The target was bacterial peptide deformylase, with this sequence: MHVRVETEPNNELRVRSNEVPPSELGSARIKKLISDLTETMRAENGCGIAAPQVGIHERVIIVDPGNGPRAYVNPKIVSRSLRTFSFEEGCLSVPGVWGMVKRHRSVKVRAHDENGIEVSLQATDLEAVILQHEIDHLDGVLFIDRVEKITRLPNHQIL

The starting design was a 63-residue minibinder: QDISDSARVLVAFLDPESRALFRRLVREHPRIRARVEGDHLRVTVETEEGVRVYELPINPKRF

The predicted pose of the binder on its target:
């Protein structure tokens, strides 16, 4: 089901999300949440979404850097490249705002998939950017908290 | 080759035809430069016949 995306200003976006308990990994409830998040991301033409963006404070994210959506439950970044770069980000929850954010060029992430199976991935470039952005949402952090330079604002004020 | 970090990442936001063209240009031309310029990826290629410039529209997605 396509669910309404929470947008700033909204305190729901600042709540730290809870880990999904081991007993619920791969459950029908979490699969439904993953399905709803995926449909919501697609309807908004996004390439990532986190559960707090629909008012659900659980550590579940969807990432699609162009090769199809993948769900990650209880994702943790376990290593980060030394090399970083600045990338212009936008967020479904901060409409009309874009800005340059410094991100690690690659990250290693451990998580569970939608079936509760442990997965580990080494992500680079866009996938790494999306993962860092979505995991920040789980901690109540928005990209505007990290922005070095705002490049676009709603209603087209010149920056 | 001279492809900025942002340009390399934004290839994912090119339409399929533009992405295929970019990949071909990178494969075929050792003297290539790519930079993000507004809503386009600007690709400059030096060939024996001169300089060619391509403007590839990017449609960035939010996340």
């Amino acid at each position: 089901m396509h669910v309404r995306v929470e947008t700033e200003p909204n305190n729901e976006l600042r709540v730290r999300s809870n880990e999904v308990p081991p007993s619920e990994l791969g459950s029908a409830r979490i699969k439904k949440l993953i399905s709803d998040l995926t449909e919501t991301m697609r309807a908004e033409n996004g390439c990532g979404i986190a559960a707090p963006q629909v008012g659900i404070h659980e550590r579940v994210i969807i990432v699609d850097p162009g090769n199809g959506p993948r769900a990650y439950v209880n994702p943790k970044i376990v290593s980060r490249s030394l090399r970083t770069f600045s990338f212009e980000e936008g967020c479904l929850s901060v409409p009309g705002v874009w800005g340059m954010v410094k991100r690690h060029r690659s990250v290693k992430v451990r998580a569970h998939d939608e079936n509760g199976i442990e997965v580990s991935l080494q992500a680079t470039d866009l996938e790494a950017v999306i993962l860092q952005h979505e995991i920040d949402h789980l901690d109540g952090v928005l990209f505007i908290d990290r922005v070095e330079k705002i490049t676009r604002l709603p209603n087209h004020q010149i920056l | 080759q001279d492809i900025s970090d942002s340009a390399r990442v934004l290839v994912a936001f090119l339409d399929p035809e533009s992405r295929a063209l970019f990949r071909r240009l990178v494969r075929e031309h050792p003297r290539i430069r790519a930079r993000v310029e507004g809503d386009h990826l600007r690709v400059t290629v030096e060939t024996e016949e001169g300089v060619r410039v391509y403007e590839l529209p990017i449609n960035p997605k939010r996340f």

The site centred on a pocket lined by the target's Cys47, Gly48 and Glu89, with Val129, Ile130 and His133 supplied by a helix. Beside it ran a loop from Gly90 to Leu92, with Trp98 nearby. The binder reached into this region with its C-terminal tail, Pro60 to Phe63, and laid its first helix across a neighbouring patch made of the target's Phe85, Phe87, Asp125 and Leu126. Every structure and every outcome here was computed, and none was measured in the lab.

Trial 1 made the change F63G at the tip of the tail, and it was predicted to strongly disfavor binding. The binder's Phe63 had filled the pocket, its ring against the target's Cys47, Val129, Ile130 and His133, and its backbone hydrogen-bonded to Gly90 and Leu92. With glycine there, the binder could not be placed reliably. Glycine offers no side chain to bury and loosens the backbone, so the tail had probably lost its anchor.

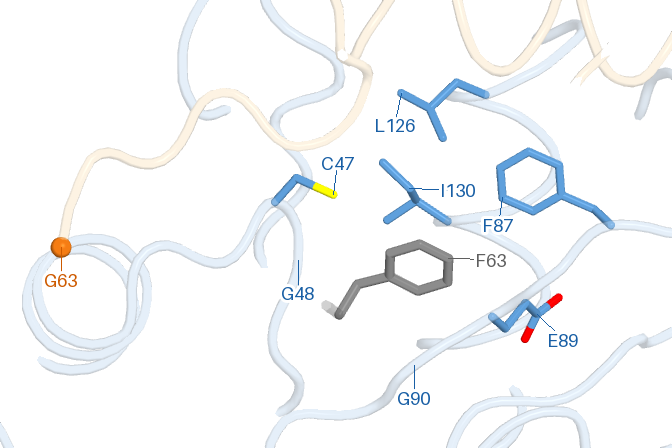
F63G laid onto the earlier design's pose, with the old side chain gray, the new residue orange, and target residues including Cys47, Glu89 and Ile130 blue. In every panel, a dashed line is a polar contact in that particular model; the discussion ignores those that don't recur across predictions.

In trial 2, the R62H variant was built from the starting design, and it was modelled as much the weaker binder. The binder's Arg62 had lain along the target's Gly90, Cys91, Leu92 and Trp98 while pairing its backbone with Cys47. The variant had no trustworthy docked position, so I can only infer that a short, rigid ring could not follow that surface as a long, flexible chain did.

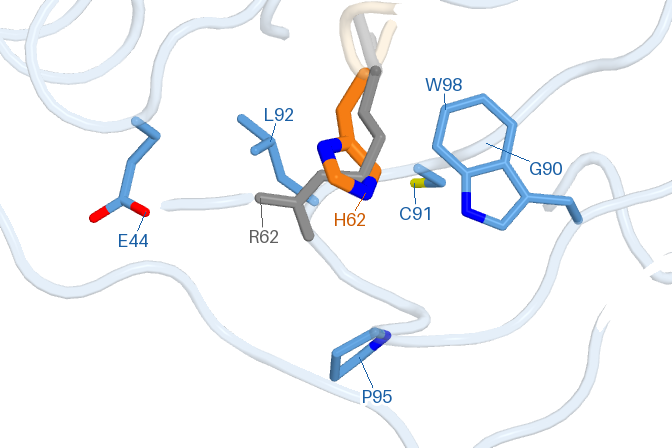
R62H beside the target's Gly90, Cys91, Leu92 and Trp98.

Trial 3 put R8T into the first helix, and predicted binding was essentially unchanged. The binder's Arg8 had formed a salt bridge with the target's Asp125, but had also sat near the positive charge of Arg105. Threonine hardly reached either. An attraction and a repulsion disappeared together and may have cancelled. The change was not kept.

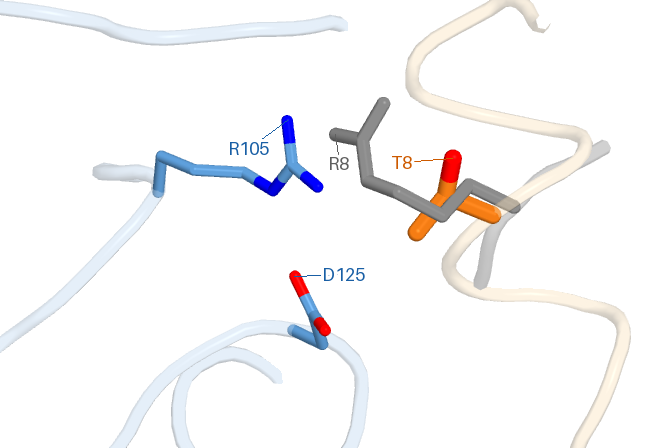
R8T with the target's Arg105 and Asp125.

In trial 4, D5R was expected to lower affinity for the target. Asp5, early in the binder's first helix, had paired with the target's Arg83 and rested on Phe85. Arginine gave up that salt bridge and lay against the target's Arg105, positive beside positive. The binder's Ser6 also lost its hydrogen bond to the backbone of the target's Ser86, and a new contact from binder Phe13 to target Phe87 did not compensate. This basic edge of the site seemed to prefer an acid, and Asp5 stayed.

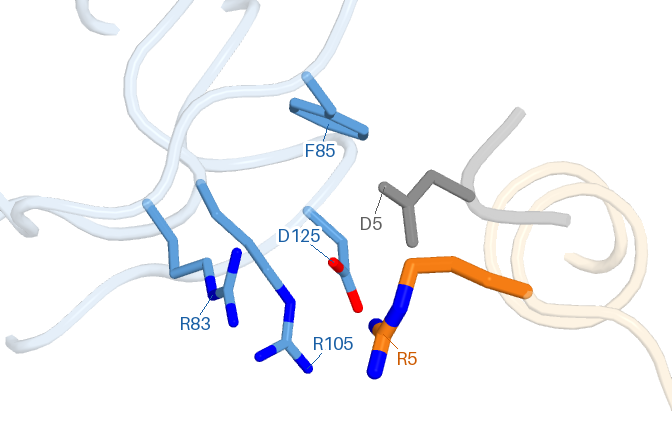
D5R among the target's Arg83, Phe85, Arg105 and Asp125.

Trial 5 tried F63S, and the variant was predicted to lose a great deal of affinity. In place of the ring's pocket contacts, there was no dependable binding arrangement at all. Serine is less flexible than glycine but still small, and it is polar, which suggested that missing hydrophobic bulk was the shared problem. The starting design remained the best design so far.

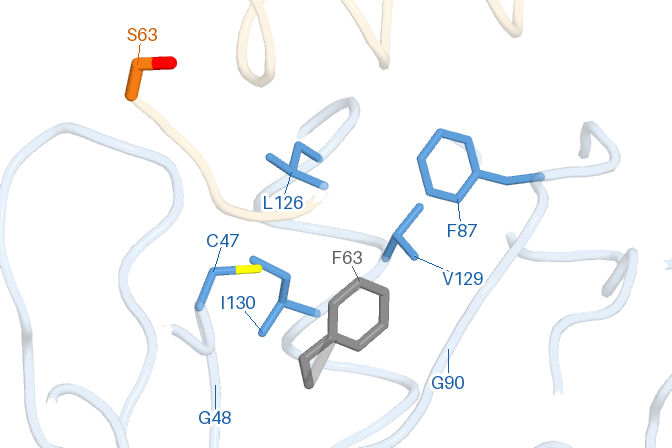
F63S laid onto the earlier design's pose, near the target's Cys47, Val129 and Ile130.

In trial 6, P60R in the binder's tail was computed to favor binding. Proline had simply leaned on the target's Trp98. Arginine kept that contact and added a salt bridge to the target's Glu88. It also came near the target's Arg152, a like charge, but that residue gained a partner in the binder's Asp39. The new charge pairs plausibly outweighed the repulsion, and P60R was carried forward.

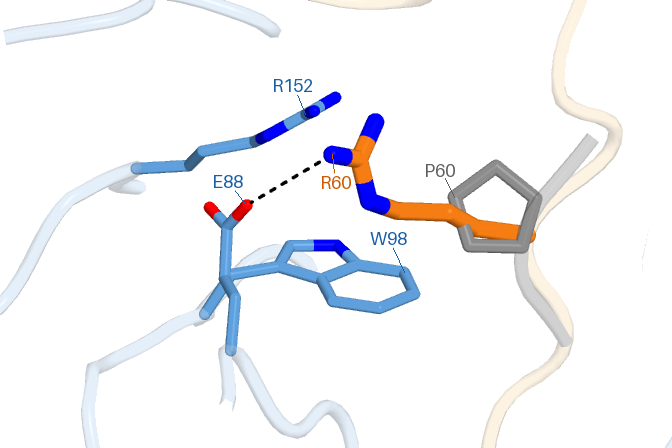
P60R with the target's Glu88, Trp98 and Arg152.

For trial 7, the V9F variant was built from that new design, and it was predicted to be by far the weaker binder. The binder's Val9 had nestled among the target's Phe85, Phe87, Asp125 and Leu126. Phenylalanine lost touch with Leu126, and the effects spread: binder Ser6 lost its hydrogen bond, and binder Phe63 lost its contact with the target's Gly48 and its hydrogen bond to His133. The ring was probably too large for the space under the helix and shifted the whole binder. It was discarded.

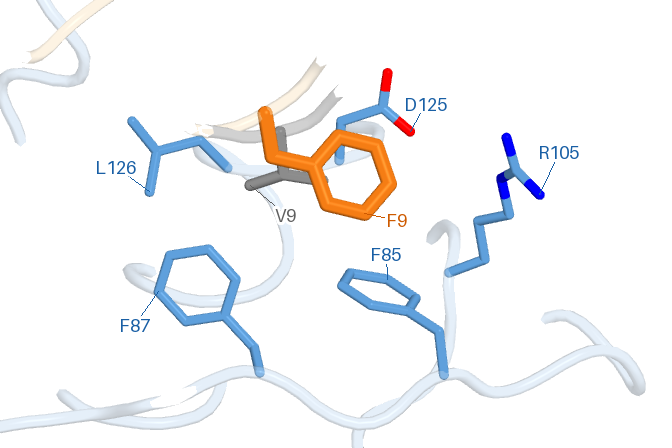
V9F against the target's Phe85, Phe87, Asp125 and Leu126.

Trial 8 tested K61R, and modelled binding stayed about the same. The lysine in the binder's tail had rested along the target's Asn45, Gly46 and Cys47. Arginine held on to Cys47 and hydrogen-bonded to the backbone of Gly46, but left Asn45. That looked like an even trade between long, positive side chains, and Lys61 remained.

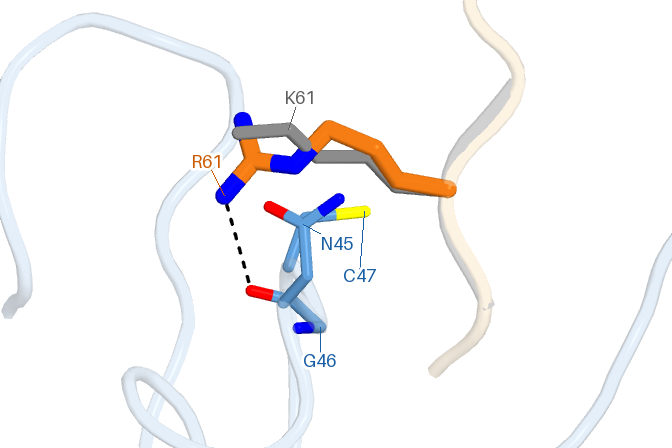
K61R alongside the target's Asn45, Gly46 and Cys47.

In trial 9, F13S/D39T/R62H was expected to lower affinity sharply. The changes took away the binder's Phe13 ring, which had touched the target's Cys47 and Leu126, the acid that had paired with the target's Arg152, and the long side chain at position 62. No reliable complex emerged, and the set was dropped. R62H alone had been very damaging, so this said little about the other two changes.

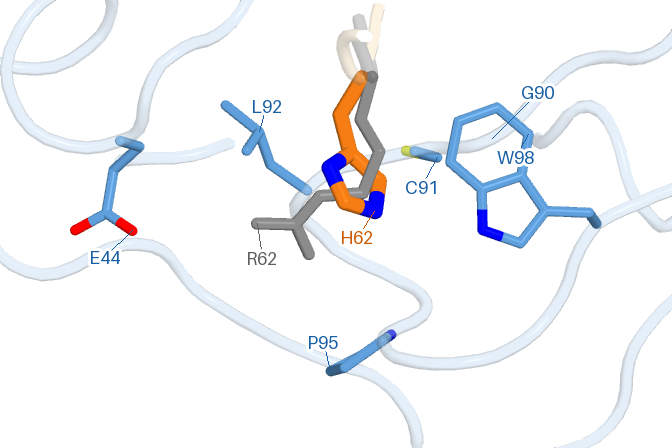
The R62H change of this variant, near the target's Cys91, Leu92, Pro95 and Trp98.

Trial 10 introduced F63P, and the variant was predicted to lose affinity. Proline still touched the target's Cys47, Ile130 and His133, but it filled less of the pocket, and the backbone hydrogen bonds to Gly90 and Leu92 were gone. In the binder's helix, Ser6 lost its hydrogen bond and Asp5 lost a salt bridge it had by then formed with the target's Arg105. Proline's nonpolar ring may have preserved some anchoring, but its backbone is constrained and has no amide hydrogen to donate. Phe63 stayed.

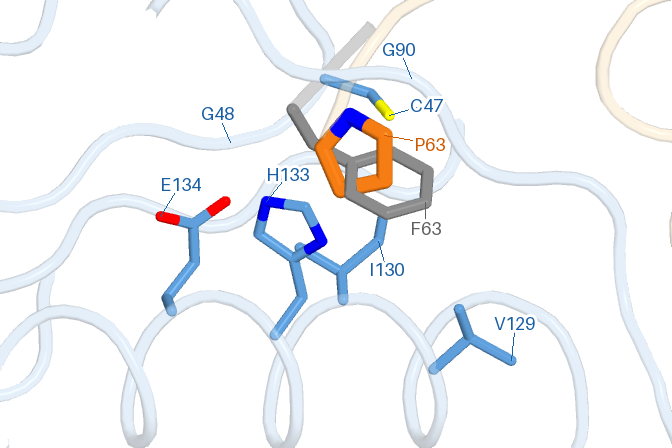
F63P among the target's Cys47, Gly90, Ile130 and His133.

In trial 11, N59D/R62K/F63M, all in the tail, was computed to disfavor binding. The binder's Asn59 had made no steady contact, and aspartate only grazed the target's Asn45. Lys62 reproduced the contacts of arginine. Met63 occupied much the same pocket as phenylalanine, losing the target's Gly48 and swapping the backbone hydrogen bond to Leu92 for one to Gln53. The salt bridge from binder Asp5 to target Arg105 also went. The loss could not be assigned to any one change, and none was kept.

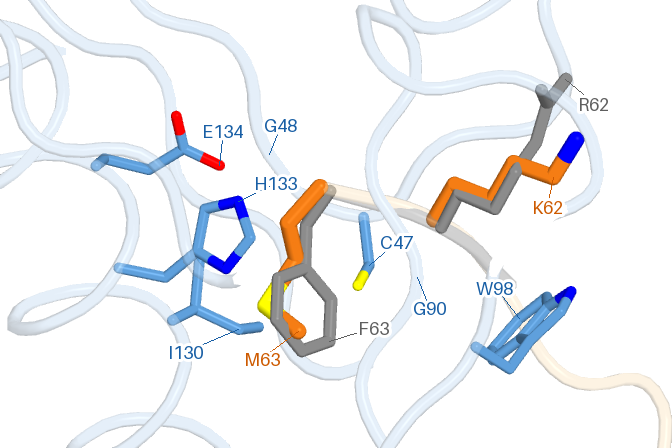
F63M and R62K with the target's Cys47, Gly90, Trp98, Ile130 and His133.

For trial 12, the S6E/V9A/F63M variant was built from the best design so far, and it was modelled as the stronger binder. The binder's Glu6 gave up serine's hydrogen bond and only skimmed the target. Ala9 still sat on the target's Phe85, Phe87 and Asp125, though not Leu126, and binder Arg8 now lay against Asp125 without a salt bridge. Met63 filled the pocket, this time keeping the backbone bonds to the target's Gly90 and Leu92. These contacts did not obviously explain a gain. A smaller residue at position 9 might have let the helix settle better, but no change was isolated. All three were carried forward.

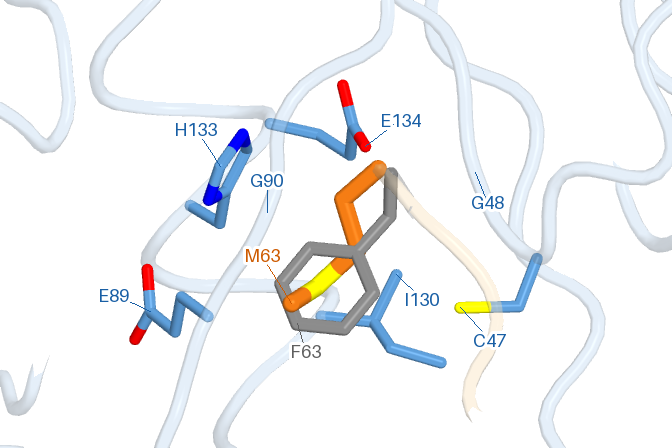
The F63M change of this variant, among the target's Cys47, Glu89, Gly90, Ile130 and His133.

Trial 13 placed D5F/E6P/F13M in the first helix, and predicted binding was impaired. The binder's Phe5 lay against the target's Phe85 and Arg105, but could not replace aspartate's salt bridges to Arg83 and Arg105. Pro6 picked up contact with the target's Phe85, while Met13 kept Leu126 and lost Cys47. Binder Arg8 regained its salt bridge to the target's Asp125. The missing acid was a plausible cause, although the other changes may have contributed. The variant was set aside.

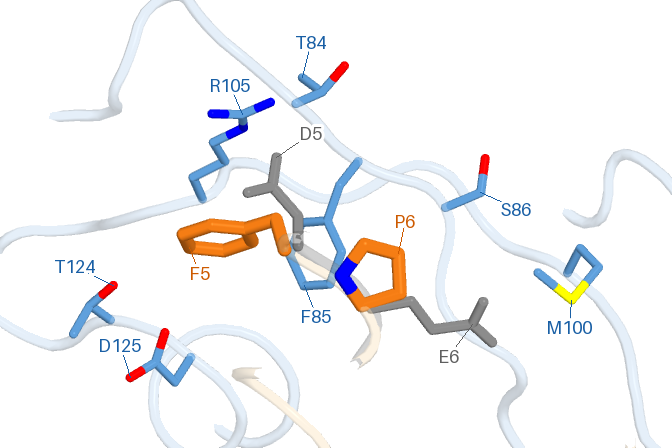
D5F and E6P near the target's Phe85, Ser86, Met100 and Arg105.

In trial 14, D5A/L10F/A12L was expected to lower affinity greatly. The binder's Ala5 still touched the target's Phe85 and Arg105, without the salt bridges. Phe10 met the target's Phe87 as leucine had, and Leu12 pressed on Pro65, which alanine had only brushed. Extra hydrophobic bulk therefore did not rescue a design lacking Asp5, and it may itself have crowded the helix. These changes were also left behind.

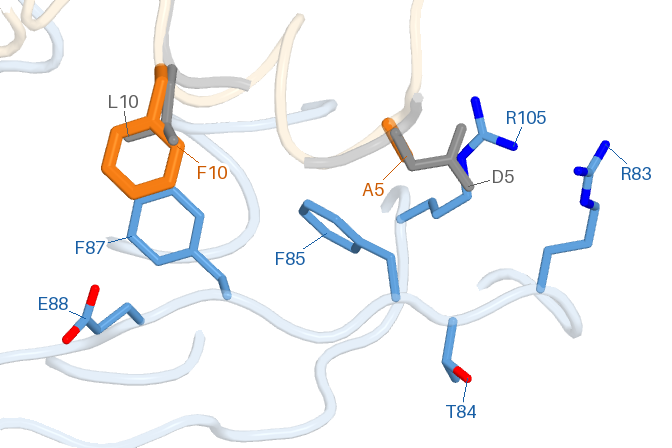
D5A and L10F with the target's Arg83, Phe85, Phe87 and Arg105.

Trial 15 combined E6V/R60K/M63L, and the variant was predicted to lose much of its affinity. The binder's Val6 stayed at the margin like the glutamate before it, and Lys60 preserved the contacts with the target's Glu88 and Trp98. The clearest difference was at binder Leu63, which kept the target's Glu89, Gly90 and His133 but lost Cys47, Val129, Ile130 and the backbone bond to Leu92. Branched leucine may not reach as far into the pocket as methionine, though it was not tested alone. The set was rejected.

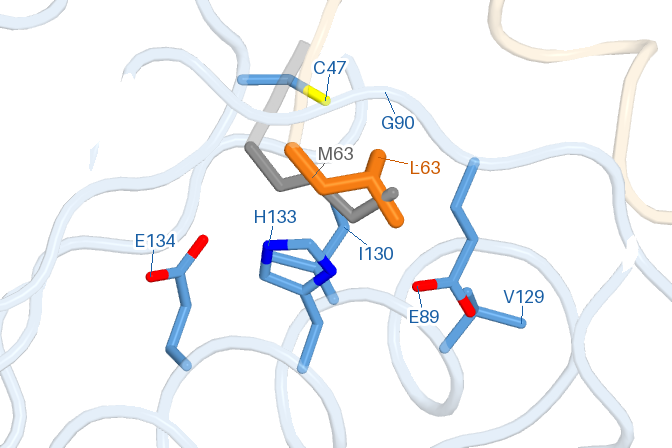
The M63L change of this variant, with the target's Cys47, Glu89, Val129, Ile130 and His133.

In trial 16, R62K had a neutral influence on computed binding. Lysine made the same backbone hydrogen bond with the target's Cys47 and followed the same surface across Gly90, Cys91, Leu92 and Trp98. Either long, positive side chain seemed to serve, and Arg62 was retained. Looking back at trial 11, this cast some suspicion on N59D, although the surrounding sequence had been different.

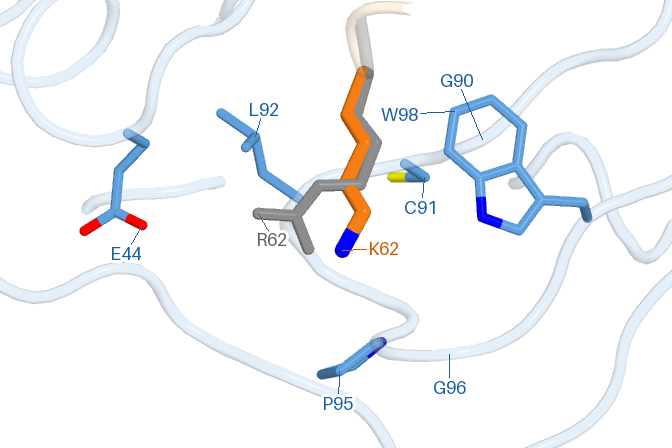
R62K beside the target's Gly90, Cys91, Leu92 and Trp98.

For trial 17, the L10A variant was built from the best design so far, and it was predicted to be the stronger binder. The binder's Leu10 had rested on the target's Phe87, which alanine scarcely reached. Yet other binder residues gained packing: Ala12 against the target's Leu126, Phe13 against Phe87, and Arg60 against Glu88. Leucine may have acted as a spacer, so that trimming it let the rest of the interface close up. L10A was kept.

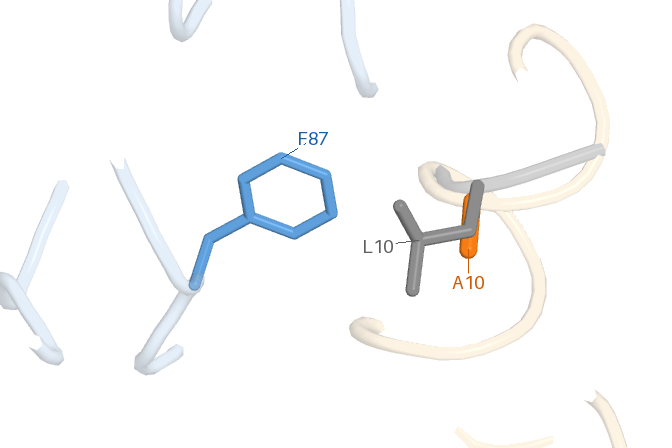
L10A next to the target's Phe87.

That made the overall best design S6E/V9A/L10A/P60R/F63M, with a confidently modelled interface and predicted binding far better than at the start. Its sequence was: QDISDEARAAVAFLDPESRALFRRLVREHPRIRARVEGDHLRVTVETEEGVRVYELPINRKRM

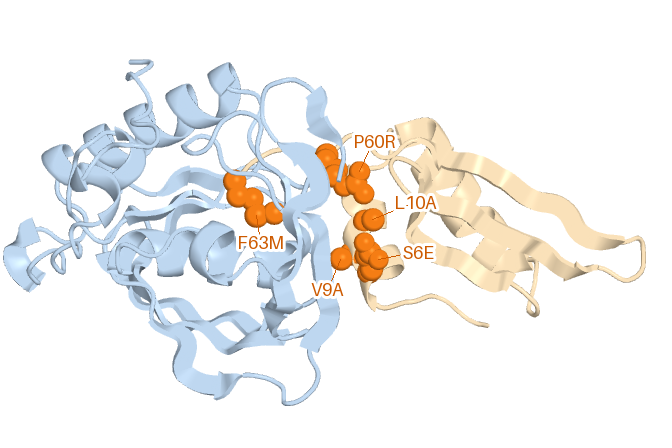
The whole final complex, with the target pale blue, the binder pale orange, and the side chains that differ from the start as orange spheres.

So what did this target want from a binder? The predictions favored a tail anchored in the pocket, with phenylalanine or methionine at binder position 63 and a backbone able to hydrogen-bond to the target's Cys47, Gly90 and Leu92. They accepted lysine or arginine at binder positions 61 and 62, and preferred arginine to proline at 60, where it reached the target's Glu88. On the binder's helix, they favored aspartate at 5, facing the target's Arg83 and Arg105, and small side chains at 9 and 10, with the evidence for alanine clearest at 10. Binder Ala12 and Phe13 completed that face, though neither was varied alone, while positions 6 and 8 seemed less demanding.

The things to avoid, by the same predictions, were glycine, serine, proline and possibly leucine at 63, histidine at 62, a positive charge at 5, and a bulky ring at 9. Overall, they favored a long or aromatic hydrophobic side chain in the pocket, complementary charges around it, and a helix face slim enough to lie close to the target.